The target, a ribbon-helix-helix domain-containing protein from Pseudomonadota (possibly one domain of it): MCDIYTGVDEAVYRKTSRSLRLHGHVTSLSLENRFWSILEEMALREGVSIGQFITRLYDECLQRRGEVVNFTSLLRVACTTYLLRR

The starting binder, a nanobody (VHH): EVQLVESGGGVVQPGRSLRLSCAASGFTFSDYYMHWVRQAPGKGLEWIGNIGGLGFTQYNPSLKSLVTISRDDSTNTLYLQMNSLRAEDTAIYYCARALLGYSSDFRDFDSWGKGTLVTVSS

This is the structural model for those sequences.
Amino acid sequence: MCDIYTGVDEAVYRKTSRSLRLHGHVTSLSLENRFWSILEEMALREGVSIGQFITRLYDECLQRRGEVVNFTSLLRVACTTYLLRR
Amino acid sequence: EVQLVESGGGVVQPGRSLRLSCAASGFTFSDYYMHWVRQAPGKGLEWIGNIGGLGFTQYNPSLKSLVTISRDDSTNTLYLQMNSLRAEDTAIYYCARALLGYSSDFRDFDSWGKGTLVTVSS
């Protein structure tokens, strides 16, 4: 088995929870640190803070679907979509 | 074992340019933010900037016009290009790694090199 998958430092896939204020609501998001680091760089590409970037994604999802369900799953998918298309 | 080894320091005349290297080993280089930090004689640590695994950079605003950070993941090497050097740029230059890069908080840097000395003098 190639160790590029299992040799990753545990810290990379350890979850970190961050609290974000989304339009007056405090929301706690728990993501593996790999995804936090990708979201940071995606936000840097857009010239905004990670909080601003996540808020934009939340708003776009809410506007498109009328509600936000499985937001952390959406964020993980956004990260992998970014990596595939960059 | 994580190792970071800086090189490229030395004595350089004012106004000249210098490129420092940091050779990384013992970890997956592309998974980490890499930072440059310097310490002038008798001064505290000054964060210079960082570069993430996807290549986006952040810089100390006071240094942004003078420095460029790059990385080569095929050789596990971090670079710091410095231009228009002045005597005040005399310092020990360190590379460091961190898992996340949204902060210049030195507590987030879990591994450091030993540093390379740059002396700017005529």

The site was mostly helical. At its center, the target's acidic E40 and E41 accepted hydrogen bonds from the binder, while W36, L44, Y82 and L83 offered nonpolar surface. Another part of the site comprised target V8, D9, A11, V12 and R34. All three binder loops, CDR1, CDR2 and CDR3, took part. Numbering runs sequentially along each chain and follows no antibody scheme.

All structures here were modeled, and every effect on binding is an estimate that no experiment has tested. Each variant was made from the baseline, the best design up to that point, and compared with it.

## Variant 1: D31L/Y102R

In the starting binder, D31 of CDR1 formed a salt bridge with target R34, and Y102 of CDR3 lay against target R18 and E40. The variant came out ahead in the prediction and became the baseline.

L31 settled against target V8, V12 and R34. R102 sat near the like charge of target R18, and binder Y32 lost its hydrogen bond to target D9. The new nonpolar contact may have outweighed these costs, though neither change was tested alone.

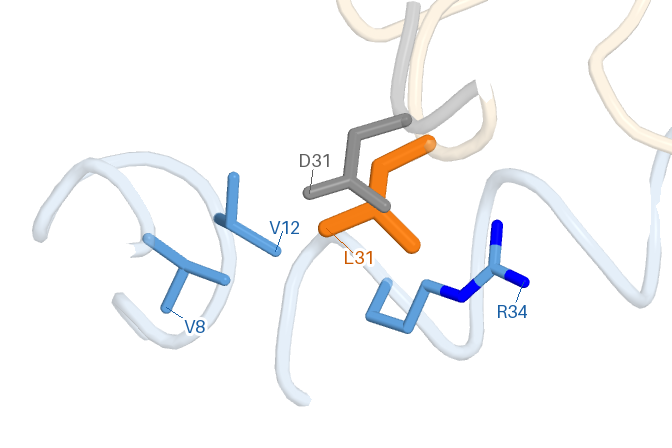
D31L beside target V8, V12 and R34, with the old side chain in gray, the new one in orange and target residues in blue. Each close-up shows one of several predicted models, with close polar atoms joined by dashes; the text counts only contacts that most of the models share.

## Variant 2: L31W/L100Y

Aromatics replaced two binder leucines: L31, which touched target V8, V12 and R34, and L100, which touched target W36, S37 and E40. The pair ranked lower and was dropped. The binder could not be placed reliably, so crowding by either larger side chain is only a guess.

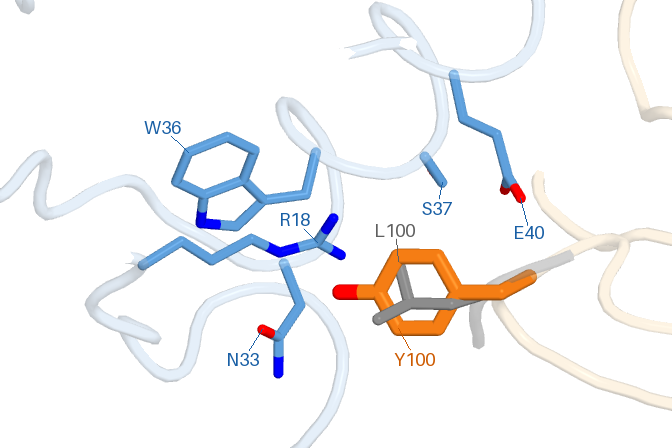
L100Y with target R18, N33, W36, S37 and E40.

## Variant 3: L54E

Binder L54, in CDR2, nestled among target E41, Y82, L83 and R86, with its backbone hydrogen-bonded to E41. Glutamate here was predicted to be severely damaging, and the baseline stood. No dependable pose emerged, but the change probably put a negative charge in partly nonpolar surroundings, next to another acid.

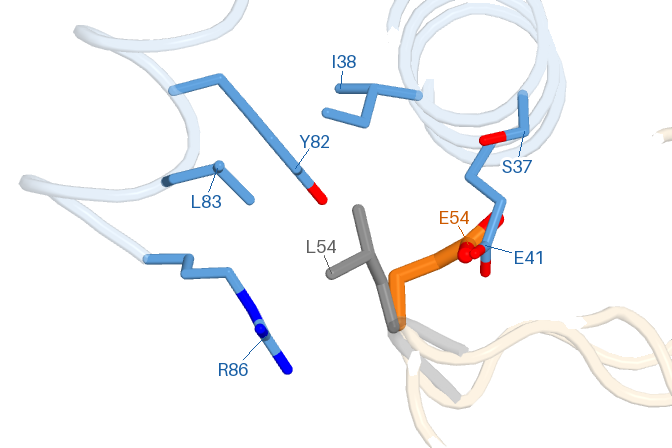
L54E laid onto the earlier design's pose, among target I38, E41, Y82, L83 and R86.

## Variant 4: Y33F/L54I

Binder Y33 rested on target S37 and E41 and hydrogen-bonded to E40 and the S37 backbone. Its hydroxyl was removed, while L54, beside target Y82 and L83, became its isomer isoleucine. The result was expected to be a much weaker binder and was discarded. Without a trustworthy model of the complex, the loss could not be traced to either change.

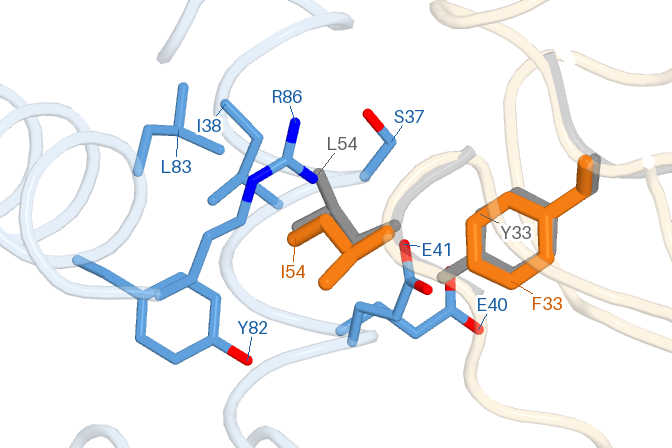
L54I and Y33F with target S37, E40, E41, Y82, L83 and R86.

## Variant 5: L31Y

Binder L31 covered target V8, V12 and R34. Tyrosine in its place was predicted to be tolerated, with no clear gain, so leucine stayed. The ring touched the same residues, suggesting that this patch accepts more than one shape of largely nonpolar side chain.

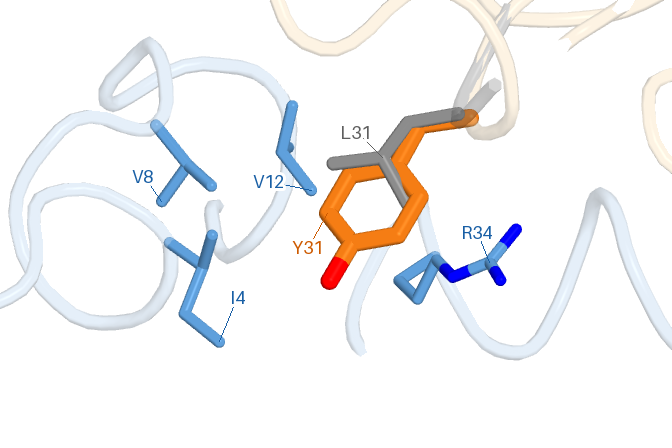
L31Y near target I4, V8, V12 and R34.

## Variant 6: L54I/G101N

Binder L54 sat between target E41, Y82, L83 and R86, and G101 made a backbone hydrogen bond to target E40. This variant came out far behind in the prediction and was not kept.

Its placement was uncertain. Glycine may allow a loop shape that asparagine disturbs, but L54I was also common to this loss and that of variant 4.

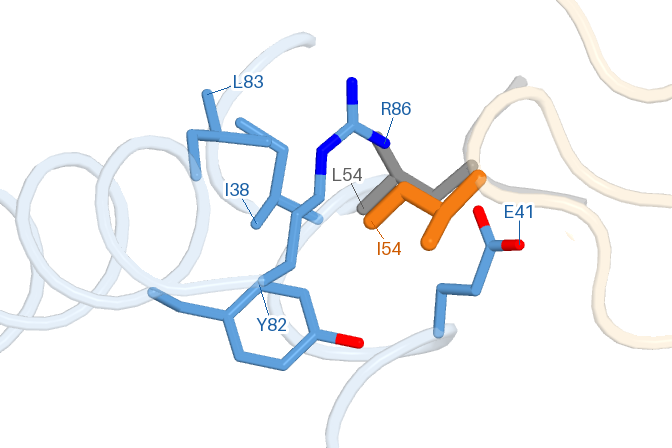
L54I surrounded by target I38, E41, Y82, L83 and R86.

## Variant 7: Y33E/G52H

An acid replaced binder Y33, which hydrogen-bonded to target S37 and E40, and histidine replaced G52, which only grazed target E41. The design ranked far lower, leaving the baseline unchanged. Modeling gave no reliable arrangement. Repulsion from the target's glutamates and lack of room for histidine were both plausible causes.

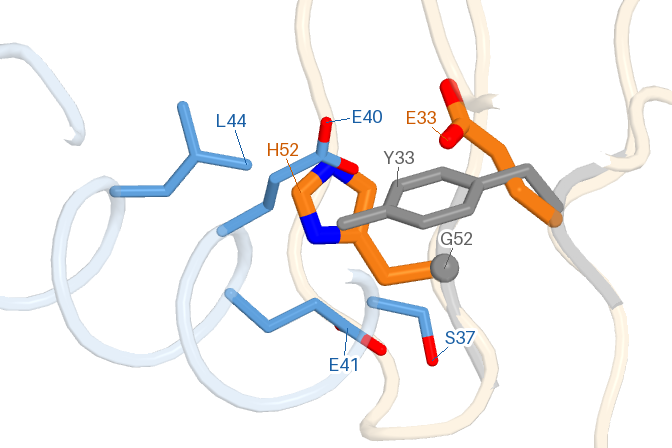
Y33E and G52H laid onto the earlier design's pose, with target S37, E40, E41 and L44.

## Variant 8: Y33F/G53I/L54I

All three binder residues met target E41: Y33 through packing, G53 through a backbone hydrogen bond, and L54 through both. Together the changes were predicted to be very harmful, and none was retained.

The complex could not be modeled with confidence. Adjacent isoleucines might distort CDR2, but Y33F/L54I had already fared badly, so little could be learned about G53I.

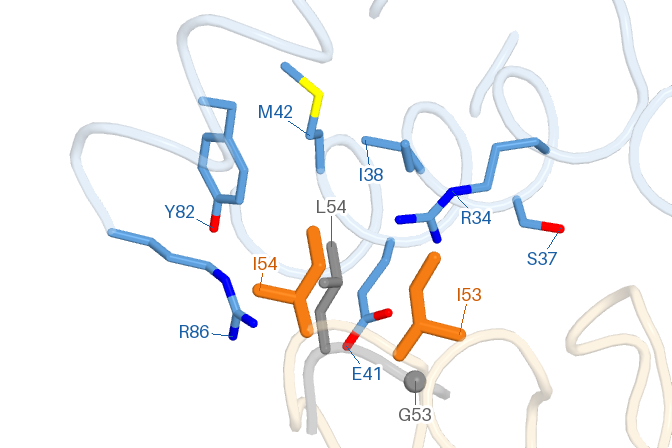
L54I and G53I with target R34, S37, I38, E41, Y82 and R86.

## Variant 9: T28Y/F56E

Binder T28 brushed target V8. F56 lay across target E41, L44 and R45 and bonded to E41 through its backbone. The prediction put this variant far behind, and it was set aside. There was no convincing pose to inspect, although another acid beside target E41 was a reasonable suspect.

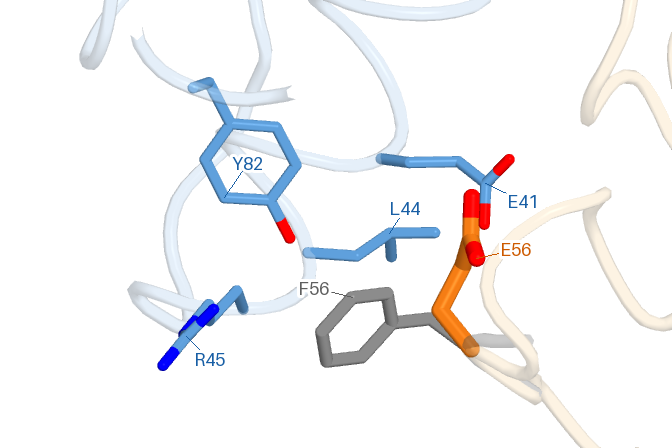
F56E laid onto the earlier design's pose, beside target E41, L44, R45 and Y82.

## Variant 10: S30R/F56L/L100F

In the binder, S30 hardly reached target R34, F56 covered target E41, L44 and R45, and L100 met target W36, S37 and E40. The combination ranked about level with the baseline and was not adopted.

R30 remained peripheral, L56 kept the old contacts, and F100 lay against target N33, W36 and S37. Binder L99 gained a backbone hydrogen bond to target S37, while Y33 lost its packing against S37 and E41. Gains and losses may have canceled.

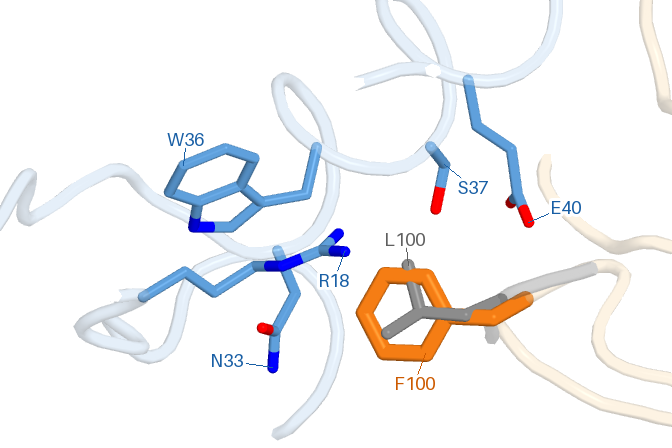
L100F alongside target R18, N33, W36, S37 and E40.

## Variant 11: L100F

Here the only change was to binder L100, the neighbor of target W36, S37 and E40. Phenylalanine was predicted to be advantageous, and this became the baseline.

F100 again contacted target N33, W36 and S37. Binder L31 gained a backbone hydrogen bond to target R34, and Y33 stopped packing against target S37. The flat ring probably fitted the surface around W36 better than leucine did. By inference, S30R, F56L or both had offset this benefit in variant 10.

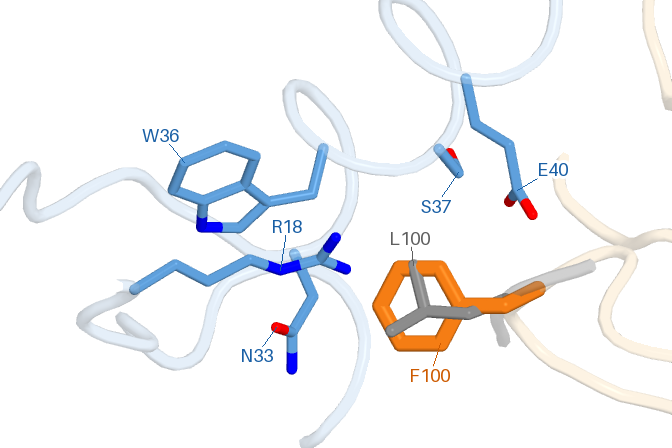
L100F in the setting of target R18, N33, W36, S37 and E40.

## Variant 12: Y33N/L54V

Binder Y33 now hydrogen-bonded to target E40 and the backbones of S37 and E41, while L54 still lay among target E41, Y82, L83 and R86. Shortening both was expected to give a much weaker binder, so the baseline held. No pose was credible, but smaller side chains may have left gaps in the middle of the interface.

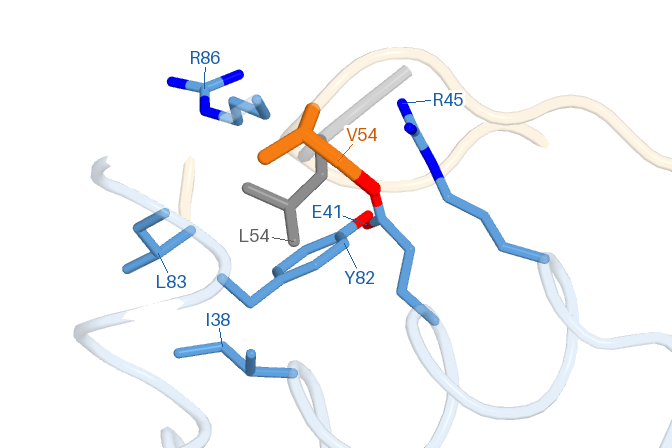
L54V with target I38, E41, R45, Y82, L83 and R86.

## Variant 13: Y32W/Y33F/G55H

Binder Y32 touched target V12, Y33 hydrogen-bonded to target S37, E40 and E41, and the G55 backbone bonded to E41. The variant ranked higher, and all three changes entered the baseline.

W32 reached target D9 as well as V12. F33 gave up the hydroxyl's bonds but packed against target S37, E40 and E41, and H55 preserved the backbone bond. Elsewhere, binder L54 gained contact with target I38, R97 formed a salt bridge with target D9, and the R102 backbone bonded to target E40, while L31 lost its bond to target R34.

The benefit may have come from a small resettling of all three loops, with no single change clearly responsible. Since F33 was acceptable here, L54I looked the likelier problem in variant 4.

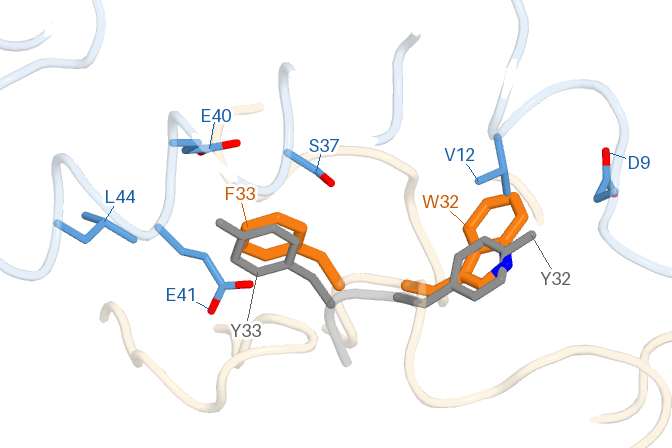
Y33F and Y32W with target D9, V12, S37, E40, E41 and L44.

## Variant 14: W32Y/F56N

Binder W32, against target D9 and V12, returned to tyrosine, and F56, against target E41, L44 and R45, became asparagine. The pair was predicted to be harmless but no improvement, and was not carried forward.

Y32 touched only V12, and the salt bridge from binder R97 to target D9 disappeared. N56 added hydrogen bonds to target E41 and still met L44, which binder F33 now also reached. These additions may have compensated, and position 56 apparently did not require a ring.

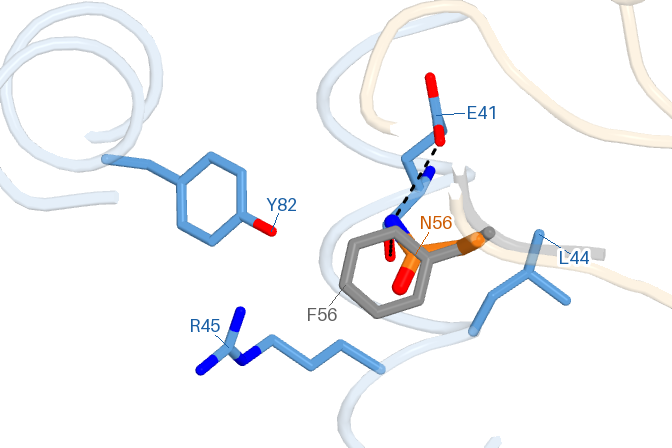
F56N next to target E41, L44, R45 and Y82.

## Variant 15: L31D/F100L

Two binder positions reverted to their starting residues: L31, then on target V8 and R34, and F100, on target N33, W36 and S37. The design fell far behind in the prediction and was rejected.

D31 recovered its salt bridge with R34 but did not pack against V8, and L100 lacked the N33 contact. Binder W32, L54 and R97 also lost their contacts with target V12, I38 and D9, respectively. The restored charge pair seemed a poor trade for this packing, in keeping with variants 1 and 11.

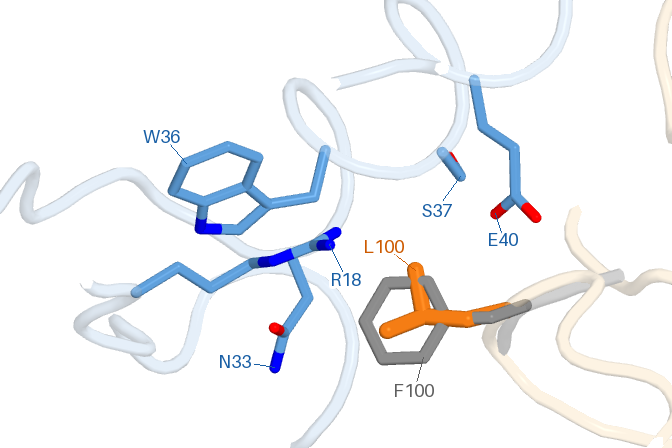
F100L with target R18, N33, W36, S37 and E40.

## Variant 16: T28V/Q58D

Binder T28 made only glancing contact with target V8, whereas Q58 leaned on target L44. These changes were predicted to be strongly damaging and were left out.

V28 stayed marginal, and D58 scarcely reached L44. So small a shift in contacts does not fully explain the loss. Adding negative charge on a face that met target E40 and E41 may have contributed.

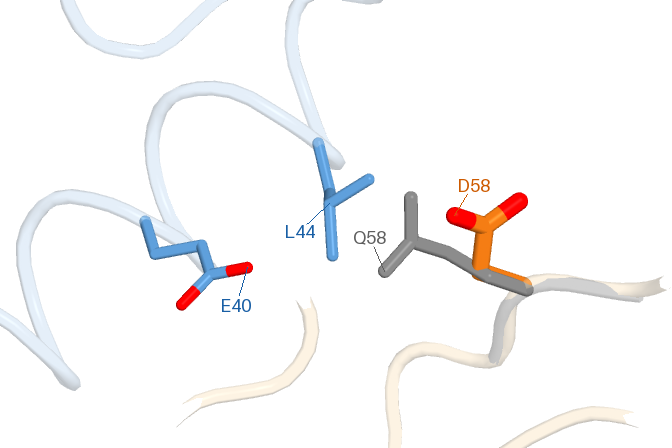
Q58D with target E40 and L44.

## Variant 17: L54N

By now binder L54 contacted target I38, E41, Y82, L83 and R86, with backbone hydrogen bonds to E41 and R86. Asparagine ranked far lower, so leucine remained. The binding pose was unresolved. Because asparagine is close to leucine in size but polar, the result suggested that nonpolar character mattered here.

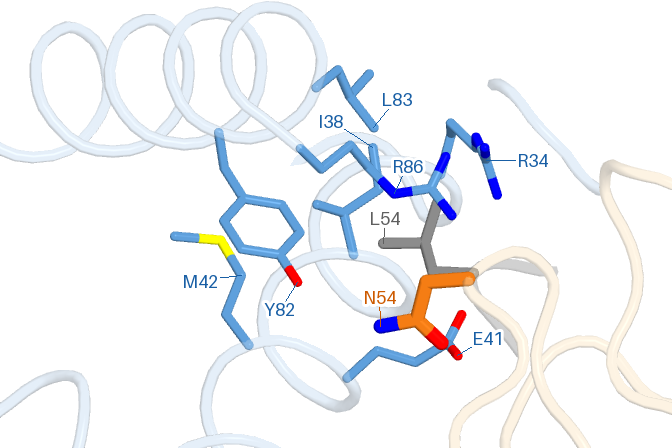
L54N laid onto the earlier design's pose, amid target I38, E41, Y82, L83 and R86.

## Variant 18: L54I

Isoleucine alone replaced binder L54 in its niche of target I38, E41, Y82, L83 and R86. It was predicted to be highly harmful, and the baseline was kept.

I54 retained most contacts but lost the packing against I38 and the backbone bond to R86. Isoleucine branches closer to the backbone than leucine, which probably spoiled the fit. This change could also have accounted for the losses in variants 4, 6 and 8, although those came from an earlier baseline.

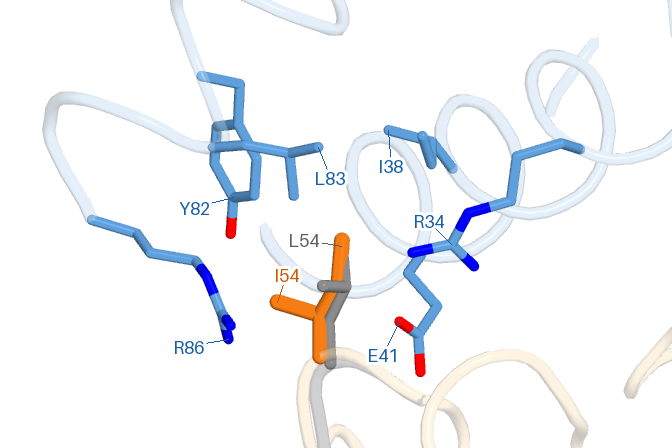
L54I among target R34, I38, E41, Y82, L83 and R86.

## The final design

The best design was variant 13, which carried D31L/Y32W/Y33F/G55H/L100F/Y102R. It ranked far higher than the start, and its interface was predicted with moderate confidence.

Its sequence: EVQLVESGGGVVQPGRSLRLSCAASGFTFSLWFMHWVRQAPGKGLEWIGNIGGLHFTQYNPSLKSLVTISRDDSTNTLYLQMNSLRAEDTAIYYCARALFGRSSDFRDFDSWGKGTLVTVSS

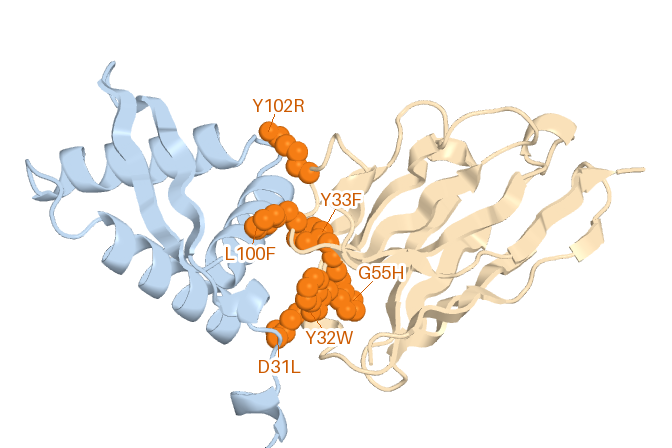
The whole final complex, with the target in pale blue, the binder in pale orange and side chains that differ from the start as orange spheres.

## What this target wants from a binder

Most clearly, the predictions favored leucine at binder position 54, seated against target I38, Y82, L83 and R86. Around it, the backbone of binder residues 53 to 56 engaged target E41, while that of 101 and 102 engaged target E40. The acidic center was thus met mainly by backbone hydrogen bonds, with side chains supplying the packing.

For that packing, the predictions favored phenylalanine at binder position 100 against target W36, and leucine or tyrosine at 31 by target V8 and R34. The higher-ranked designs also kept aromatics at 32 and 33, glycines at 52, 53 and 101, and glutamine at 58, though these were never varied alone. Position 56 was more permissive, accepting leucine or asparagine alongside other changes.

The predictions argued against charged, polar or beta-branched replacements at 54. They also disfavored new acids: every variant that introduced one, at binder position 31, 33, 54, 56 or 58, ranked far lower, even when it formed a salt bridge.